An acidic, greasy patch poses a mixed chemical problem. The target is an ester cyclase from Actinomycetota, and the site in question combines leucine, isoleucine, valine and methionine side chains with several aspartates and stretches of exposed backbone. A binder must cover the nonpolar parts while giving the charged and polar groups suitable partners. The one studied here is a small helical protein of 92 residues. Structures and effects alike are expectations from a prediction model, not measurements, and real binding may differ.

Target sequence: MADALALHRKMFEVVIARDYDGLRALLHPDYVYMTSDGVEQKGADAAVAVPETYFAAFPDMAFEFPHEHAVSDSVSIIEFNASGTHTGPLGDIPATGKRASVHICNVIEVRDGLIYREREYFDTMPMLQQLGIA

Starting binder, the first parent: MPRRLNRRERRAARKILKEARPLIRKFMSEEPKHPVGLRYMFFFYKIDKLFKKYGATKAVKQEVARYVYKVLSKKYPSEAHIVRRFADFLVQ

Predicted complex (target, then binder):
Amino acid sequence: MADALALHRKMFEVVIARDYDGLRALLHPDYVYMTSDGVEQKGADAAVAVPETYFAAFPDMAFEFPHEHAVSDSVSIIEFNASGTHTGPLGDIPATGKRASVHICNVIEVRDGLIYREREYFDTMPMLQQLGIA
Amino acid sequence: MPRRLNRRERRAARKILKEARPLIRKFMSEEPKHPVGLRYMFFFYKIDKLFKKYGATKAVKQEVARYVYKVLSKKYPSEAHIVRRFADFLVQ
Repeated sequence: MADALALHRKMFEVVIARDYDGLRALLHPDYVYMTSDGVEQKGADAAVAVPETYFAAFPDMAFEFPHEHAVSDSVSIIEFNASGTHTGPLGDIPATGKRASVHICNVIEVRDGLIYREREYFDTMPMLQQLGIA
Repeated sequence: MPRRLNRRERRAARKILKEARPLIRKFMSEEPKHPVGLRYMFFFYKIDKLFKKYGATKAVKQEVARYVYKVLSKKYPSEAHIVRRFADFLVQ
């Protein structure tokens, strides 16, 4: 029973569809999100805020999934590439018109059939360099 | 080891810090609207705009970044590594 990877794929499906109610429905009540900065952020609002912000900035954002790892029934790892053109605002950062591509390692832990933990590892600085910021 | 600022650079640093202080104050006083990494990204974007506005040399960027790091890392010690990373990125 490969529940973690199946759930992980469902997570990306609803995110790509901008189905944020669907995303919230996949999350455990005690869900915690963390990135490479090591700061934990509790609750589904964190899970929604990140893709919402990036889709606003990169409306054409596209995903490639070169590596998927069914680690166990409760742990899944998906390595993916996200790329797009910066044609909308990225928070306070106005559109640059430049393309960016980022490789991301996304880890989930499953509990009670729901995503209990999500850890996302990527380097923001190459993205900012591609956009000509700093 | 960063070099000491010349007269023109000291003037630029003072002008940048005059405008940066209210940005720092606002960052520290507002309820966060975004996850922490995005909060710092948007804040440091505003600092970089000041670097561009005043034609900051690398030495001036280093001086301002040290001040920003000192203030923010004191307020948010558990996030000091994030502040350091963005500060270093801007100075390069």

Problem: The first step makes two substitutions, F42Y + F89I, on helices 2 and 4 of the binder. Relative to the parent, is the variant a tighter or a looser binder of the target?

Solution: Looser, by a wide predicted margin, so the parent stays. In the parent, F42 packs against target L90, G91 and I93, while F89 covers target M125, L128, Q129 and A134. The model places neither new side chain reliably. One plausible reason is that Y42 brings a polar hydroxyl to a largely nonpolar contact, but the pair cannot say which substitution does the harm.

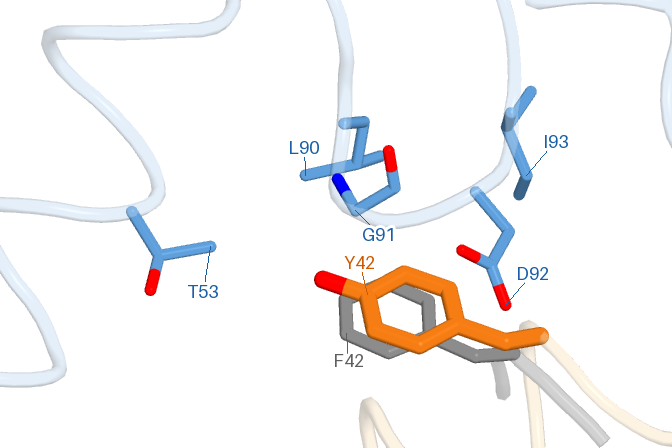
Close-up of F42Y, with the old side chain gray, the new one orange and target residues T53, L90, G91, D92 and I93 blue. These views use one predicted model apiece and draw its polar contacts as dashes; the description keeps to bonds found in a majority of the models.

Problem: If you have time, could you check whether F42L + Y45V, both on helix 2, gives the target a stronger partner than the parent?

Solution: No, a much weaker one is predicted, and the parent is kept. F42 sits on target L90, G91 and I93, and its neighbor Y45 on target D92, I93 and P94. After the step, neither position has a dependable placement. Both substitutions remove an aromatic ring, which probably leaves less surface to cover this patch. Their separate shares remain unknown.

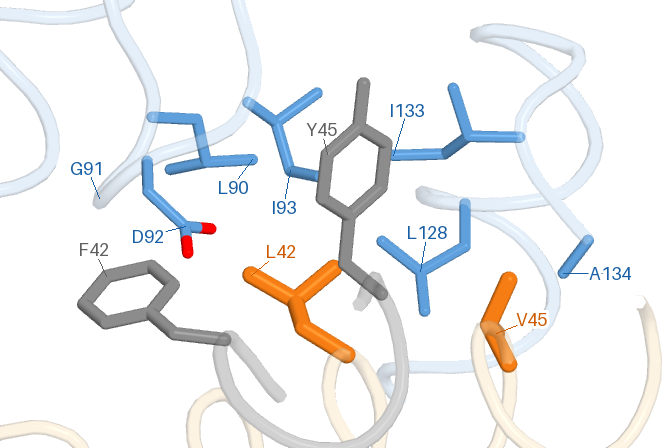
Close-up of F42L + Y45V, with target residues L90, G91, D92, I93, L128, I133 and A134.

Problem: Sort R85W, a single substitution on helix 4, into one of three bins: stronger binder, weaker binder, or no change.

Solution: Weaker binder, with a large predicted loss; the parent is unchanged. R85 forms a salt bridge with target D123 and also packs on target M125. The model finds no trustworthy position for W85. Tryptophan carries no positive charge, so it cannot replace the salt bridge, and that is the likely cost.

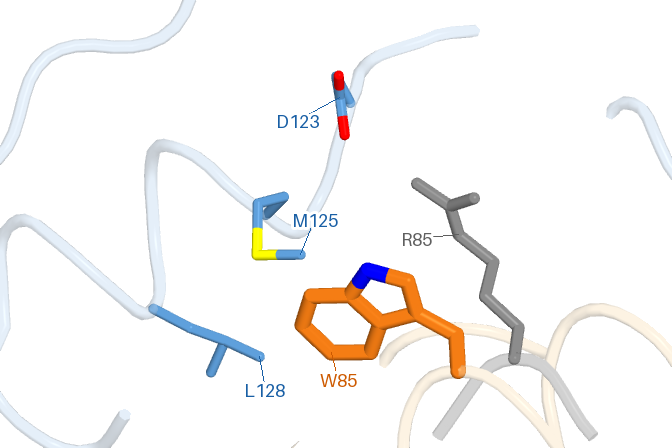
Close-up of R85W, with target residues D123, M125 and L128.

Problem: Does R85H, at the same position, sacrifice binding strength?

Solution: Yes, a great deal of predicted strength is sacrificed, and the parent stays. H85 still packs on target M125, but the salt bridge with target D123 is gone. Histidine is shorter than arginine and mostly uncharged at neutral pH, which probably explains the loss. The surviving nonpolar contact does not make up for it.

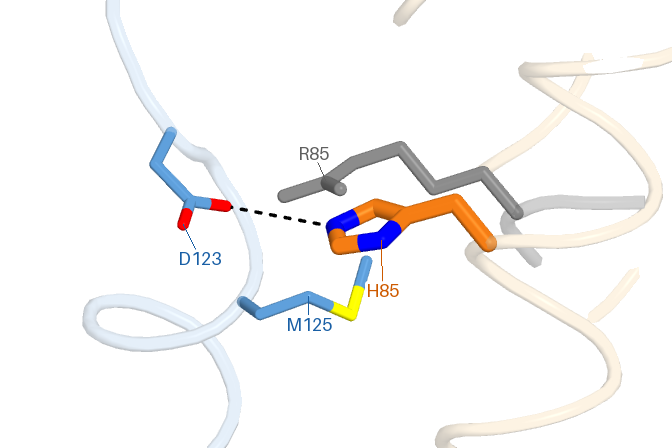
Close-up of R85H, with target residues D123 and M125.

Problem: Is binding to the target worse or better with E79K + I82L, in the loop before helix 4 and on that helix?

Solution: Worse, the model expects, though not drastically; the parent is retained. E79 only grazes target V39, whereas the side chain of K79 hydrogen-bonds to the backbone of target D37. I82 packs on that same D37, and L82 makes only slight contact. Elsewhere F86 gains target L128, but V36 loses V39, L38 loses T53 and Y45 loses D92. Perhaps the new hydrogen bond cannot offset these scattered losses; the pair does not isolate a culprit.

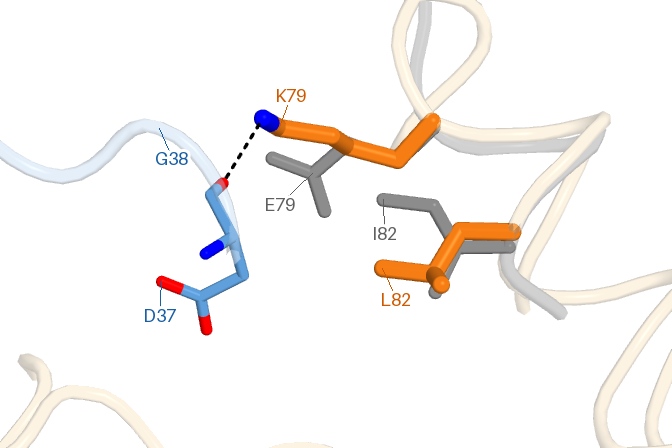
Close-up of E79K + I82L, the old binder laid onto the new pose, with target residues D37 and G38.

Problem: Which direction does binding move with E63Y + F86Y, on helices 3 and 4?

Solution: Upward, by prediction, and this variant becomes the parent. Neither E63 nor Y63 has a steady contact with the target. F86 packs on target M125, and so does Y86. The listed contacts therefore do not explain the gain, nor do they show which substitution provides it.

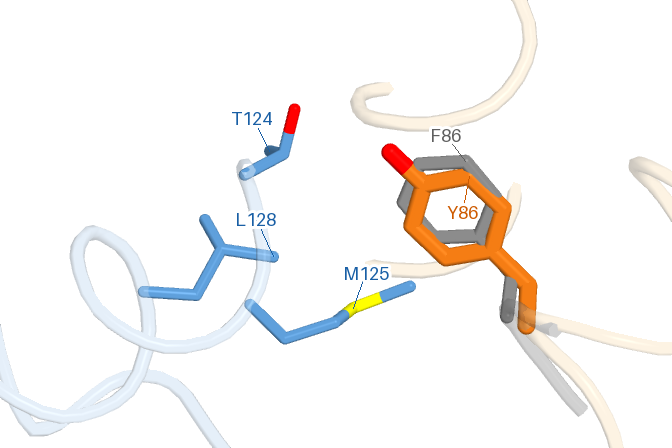
Close-up of F86Y, with target residues T124, M125 and L128.

Problem: Relative to the new parent, is the Y45H + F89Y variant a tighter or a looser binder?

Solution: Much looser, according to the model, so the parent holds. Y45 packs on target I93 and P94, and F89 on target M125, L128, Q129 and A134. Neither replacement is placed with confidence. Y89 puts a hydroxyl among mostly nonpolar neighbors, a possible reason for the loss, though H45 may be equally to blame.

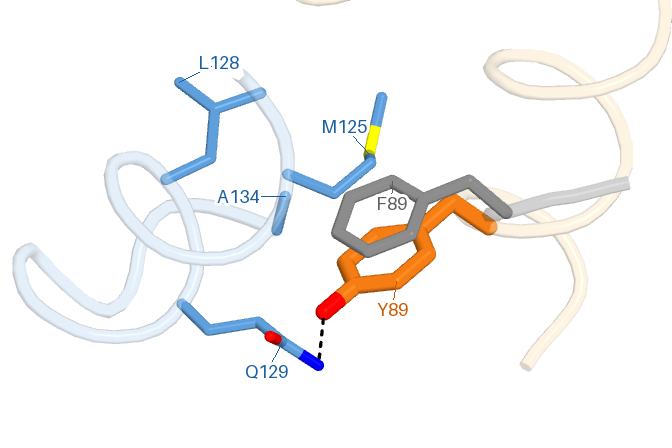
Close-up of F89Y, with target residues M125, L128, Q129 and A134.

Problem: Could you check whether H81F + I82H, adjacent substitutions on helix 4, gives the target a stronger partner than the parent?

Solution: No, a far weaker one is expected; the parent stays. The side chain of H81 hydrogen-bonds to the backbone of target D37, and I82 packs on D37. F81 has no steady target contact, and H82 makes only a glancing one. Phenylalanine's side chain cannot form the lost hydrogen bond, which likely contributes. New contacts elsewhere, including a hydrogen bond from Y86 to target T124, do not rescue the predicted result.

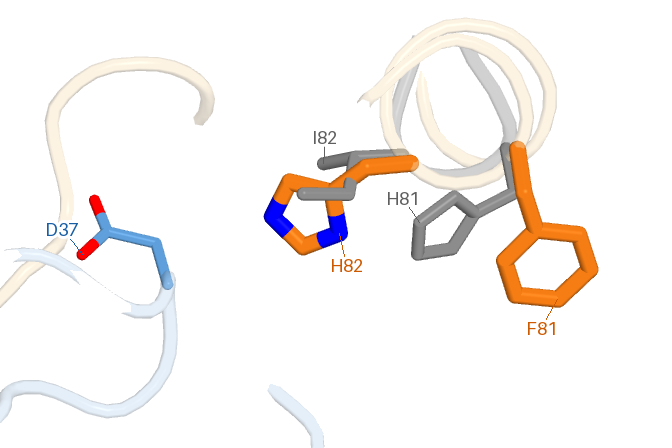
Close-up of H81F + I82H, the old binder laid onto the new pose, with target residue D37.

Problem: Sort P35F + Y45F, in the loop before helix 2 and on the helix itself, as stronger binder, weaker binder, or no change.

Solution: Weaker binder, by a large predicted margin, leaving the parent in place. P35 packs on target A49 and V50; F35 keeps only V50. F45 retains both of Y45's contacts, I93 and P94, and Y86 gains target L128. The larger ring at position 35 may fit poorly, but this step alone cannot separate the two substitutions.

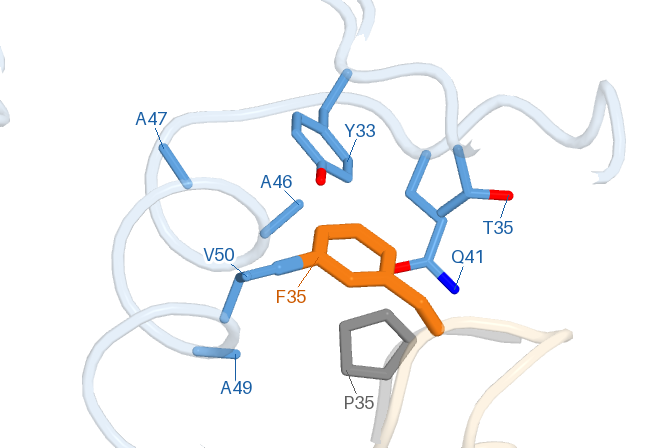
Close-up of P35F, with target residues Y33, T35, Q41, A46, A47, A49 and V50.

Problem: Does D48W, a lone substitution on helix 2, sacrifice binding strength?

Solution: No, predicted strength improves greatly, and the variant becomes the parent. D48 scarcely meets target A134, while W48 packs across target G132, I133 and A134. L38 also gains target V50. A large aromatic side chain probably covers this stretch far better than a small charged one.

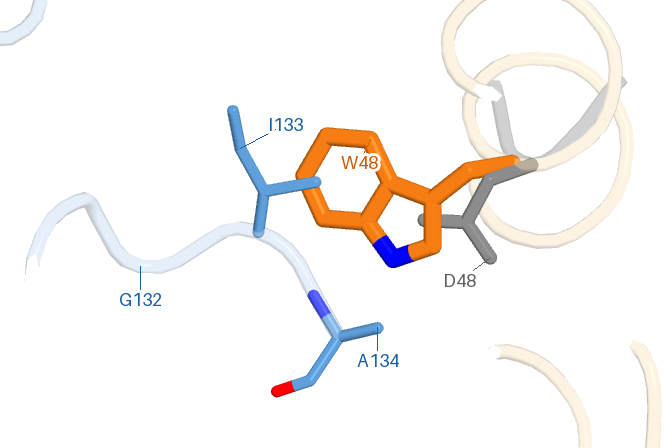
Close-up of D48W, with target residues G132, I133 and A134.

Problem: Is binding worse or better with M41L + F42Y, side by side on helix 2?

Solution: Far worse in the prediction; the parent remains. M41 packs on target L90, I93, M127 and L128, but L41 keeps only I93 and L128. Y42 holds target L90, G91 and D92 yet loses I93. Leucine's shorter side chain may reach less of the patch. Y86 gains a hydrogen bond to target T124, while L38 loses V50 and Y45 loses D92. Blame cannot be divided within the pair.

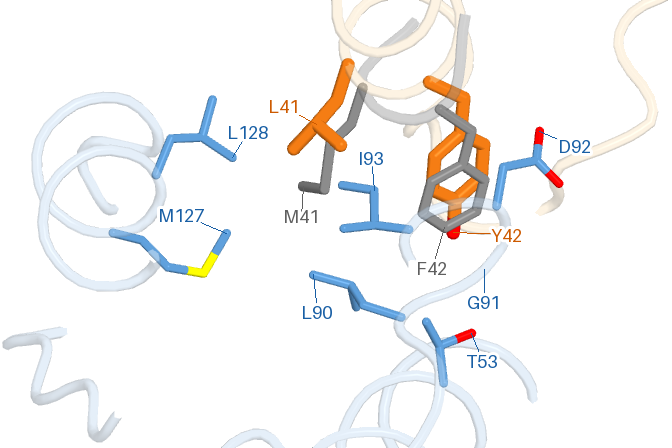
Close-up of M41L + F42Y, with target residues T53, L90, G91, D92, I93, M127 and L128.

Problem: Which direction does binding move with M41W + Y45M, also on helix 2?

Solution: Sharply downward, the model predicts, so the parent is kept. M41 covers target L90, I93, M127 and L128, and Y45 covers target D92, I93, P94 and I133. Neither W41 nor M45 settles into a reliable position. Tryptophan's bulk may be too much where flexible methionine fits, but M45 also gives up a ring, so the cause stays open.

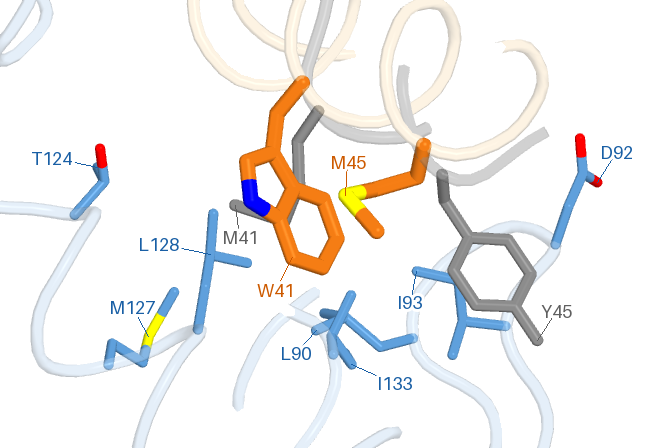
Close-up of M41W + Y45M, with target residues L90, D92, I93, T124, M127, L128 and I133.

Problem: Relative to the parent, is V36I + K46H on helix 2 a tighter or a looser binder?

Solution: Neither; predicted affinity is about the same, and the parent stays. I36 keeps V36's packing on target V39 and Q41, along with the backbone hydrogen bond to Q41. K46 forms a salt bridge with target D92, which H46 replaces with a hydrogen bond while still packing there. Both substitutions seem conservative enough to preserve the main contacts.

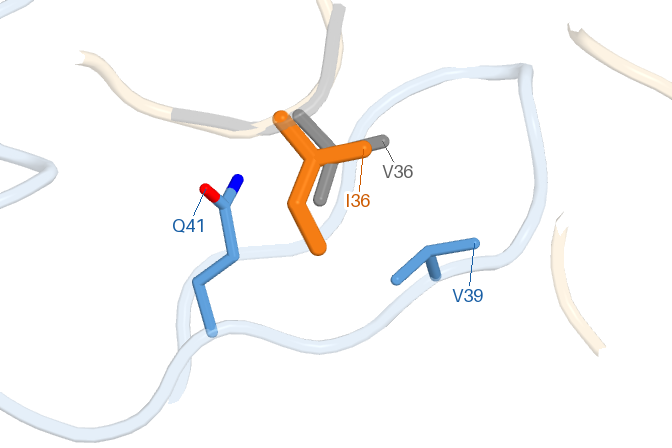
Close-up of V36I, with target residues V39 and Q41.

Problem: Could you check whether H34L + G37F, near the start of helix 2, makes a stronger partner for the target?

Solution: Yes, a stronger partner is predicted, and it becomes the parent. G37 makes only slight contact with target T35 and D37, whereas F37 packs on target T35, V50, Y54 and F122. L34 merely brushes target A49 and T53, where H34 has no steady contact. P35 trades A49 for A46, and V36 loses its backbone hydrogen bond to Q41. Filling space that glycine leaves empty is a likely benefit, though the two substitutions are not tested apart.

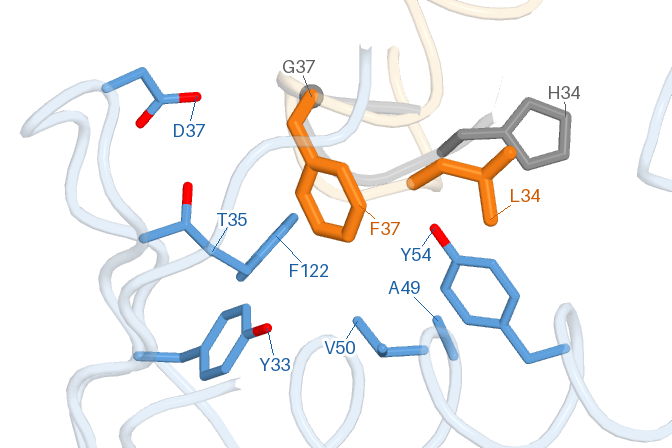
Close-up of H34L + G37F, with target residues Y33, T35, D37, A49, V50, Y54 and F122.

Problem: Sort F37Y + F89G, on helices 2 and 4, as stronger binder, weaker binder, or no change.

Solution: Weaker binder, with a large predicted drop; the parent holds. Y37 keeps target T35 and F122, gains T124 and a hydrogen bond to Y54, but no longer packs on V50. G89 only skims target M125 and A134, losing L128 and Q129. Glycine has no side chain to cover that patch, a probable cause, although Y37 may also contribute.

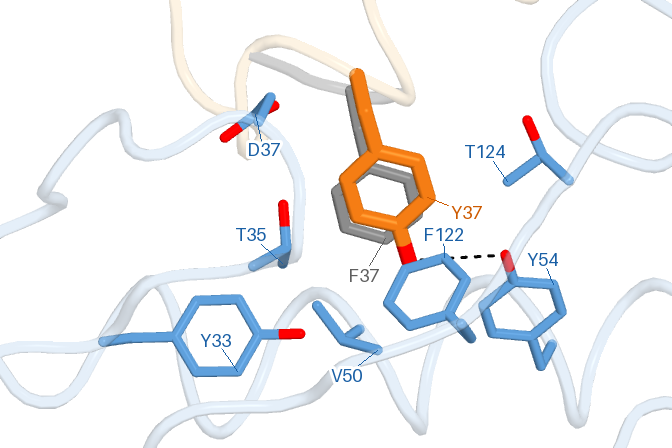
Close-up of F37Y, with target residues Y33, T35, D37, V50, Y54, F122 and T124.

Problem: Does Y45F + E79G, on helix 2 and in the loop before helix 4, sacrifice binding strength?

Solution: No, predicted strength is roughly preserved, and the parent is retained. F45 keeps all of Y45's packing on target D92, I93, P94 and I133. G79 gains a backbone-to-backbone hydrogen bond with target D37, while H81 loses its side-chain hydrogen bond there. Phenylalanine lacks only tyrosine's hydroxyl, so the ring probably does most of the work at position 45.

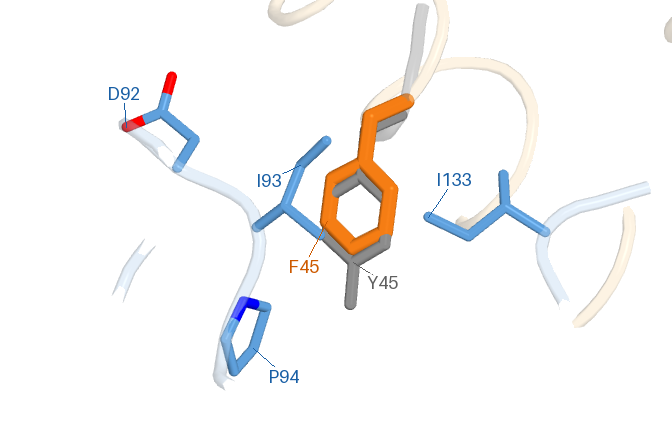
Close-up of Y45F, with target residues D92, I93, P94 and I133.

The overall best is the last parent, carrying H34L + G37F + D48W + E63Y + F86Y and predicted to bind far more strongly than the starting binder.

Final binder sequence: MPRRLNRRERRAARKILKEARPLIRKFMSEEPKLPVFLRYMFFFYKIWKLFKKYGATKAVKQYVARYVYKVLSKKYPSEAHIVRRYADFLVQ

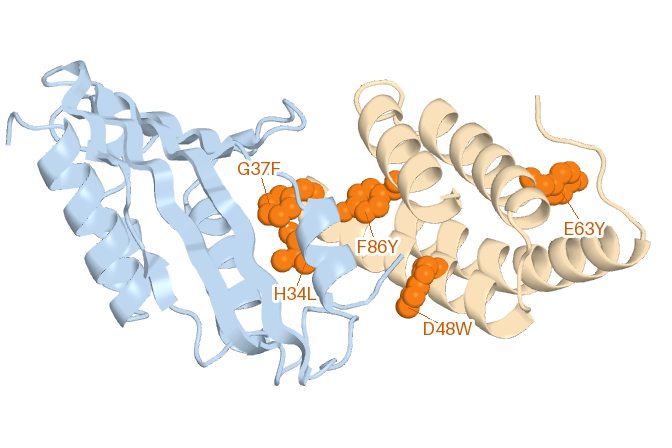
The whole final complex, target pale blue and binder pale orange, with side chains that differ from the start as orange spheres.

What does this target want from a binder? The predictions favor a broad nonpolar face on helix 2. W48 is the clearest gain, tested alone: a large aromatic over G132, I133 and A134. F37 appears to help by filling space near V50 and Y54, though it arrives with L34. Keep M41 and F42 over the L90 and I93 region; every replacement tried there fails, always in company. At position 45 an aromatic ring seems to matter more than the hydroxyl.

On helix 4, R85 should stay positively charged to pair with D123, since two single substitutions there both fail. F89 is best left as phenylalanine: isoleucine, tyrosine and glycine all appear in losing pairs. H81 and I82 also look worth keeping beside D37, with the same caution about pairs. Near D92, K46 suits the acidic charge, but histidine seems tolerable. Avoid a bulky ring at position 35, tentatively, and avoid shrinking or adding polarity to the side chains that cover the greasy patches. The benefit of Y63 and Y86 remains unexplained.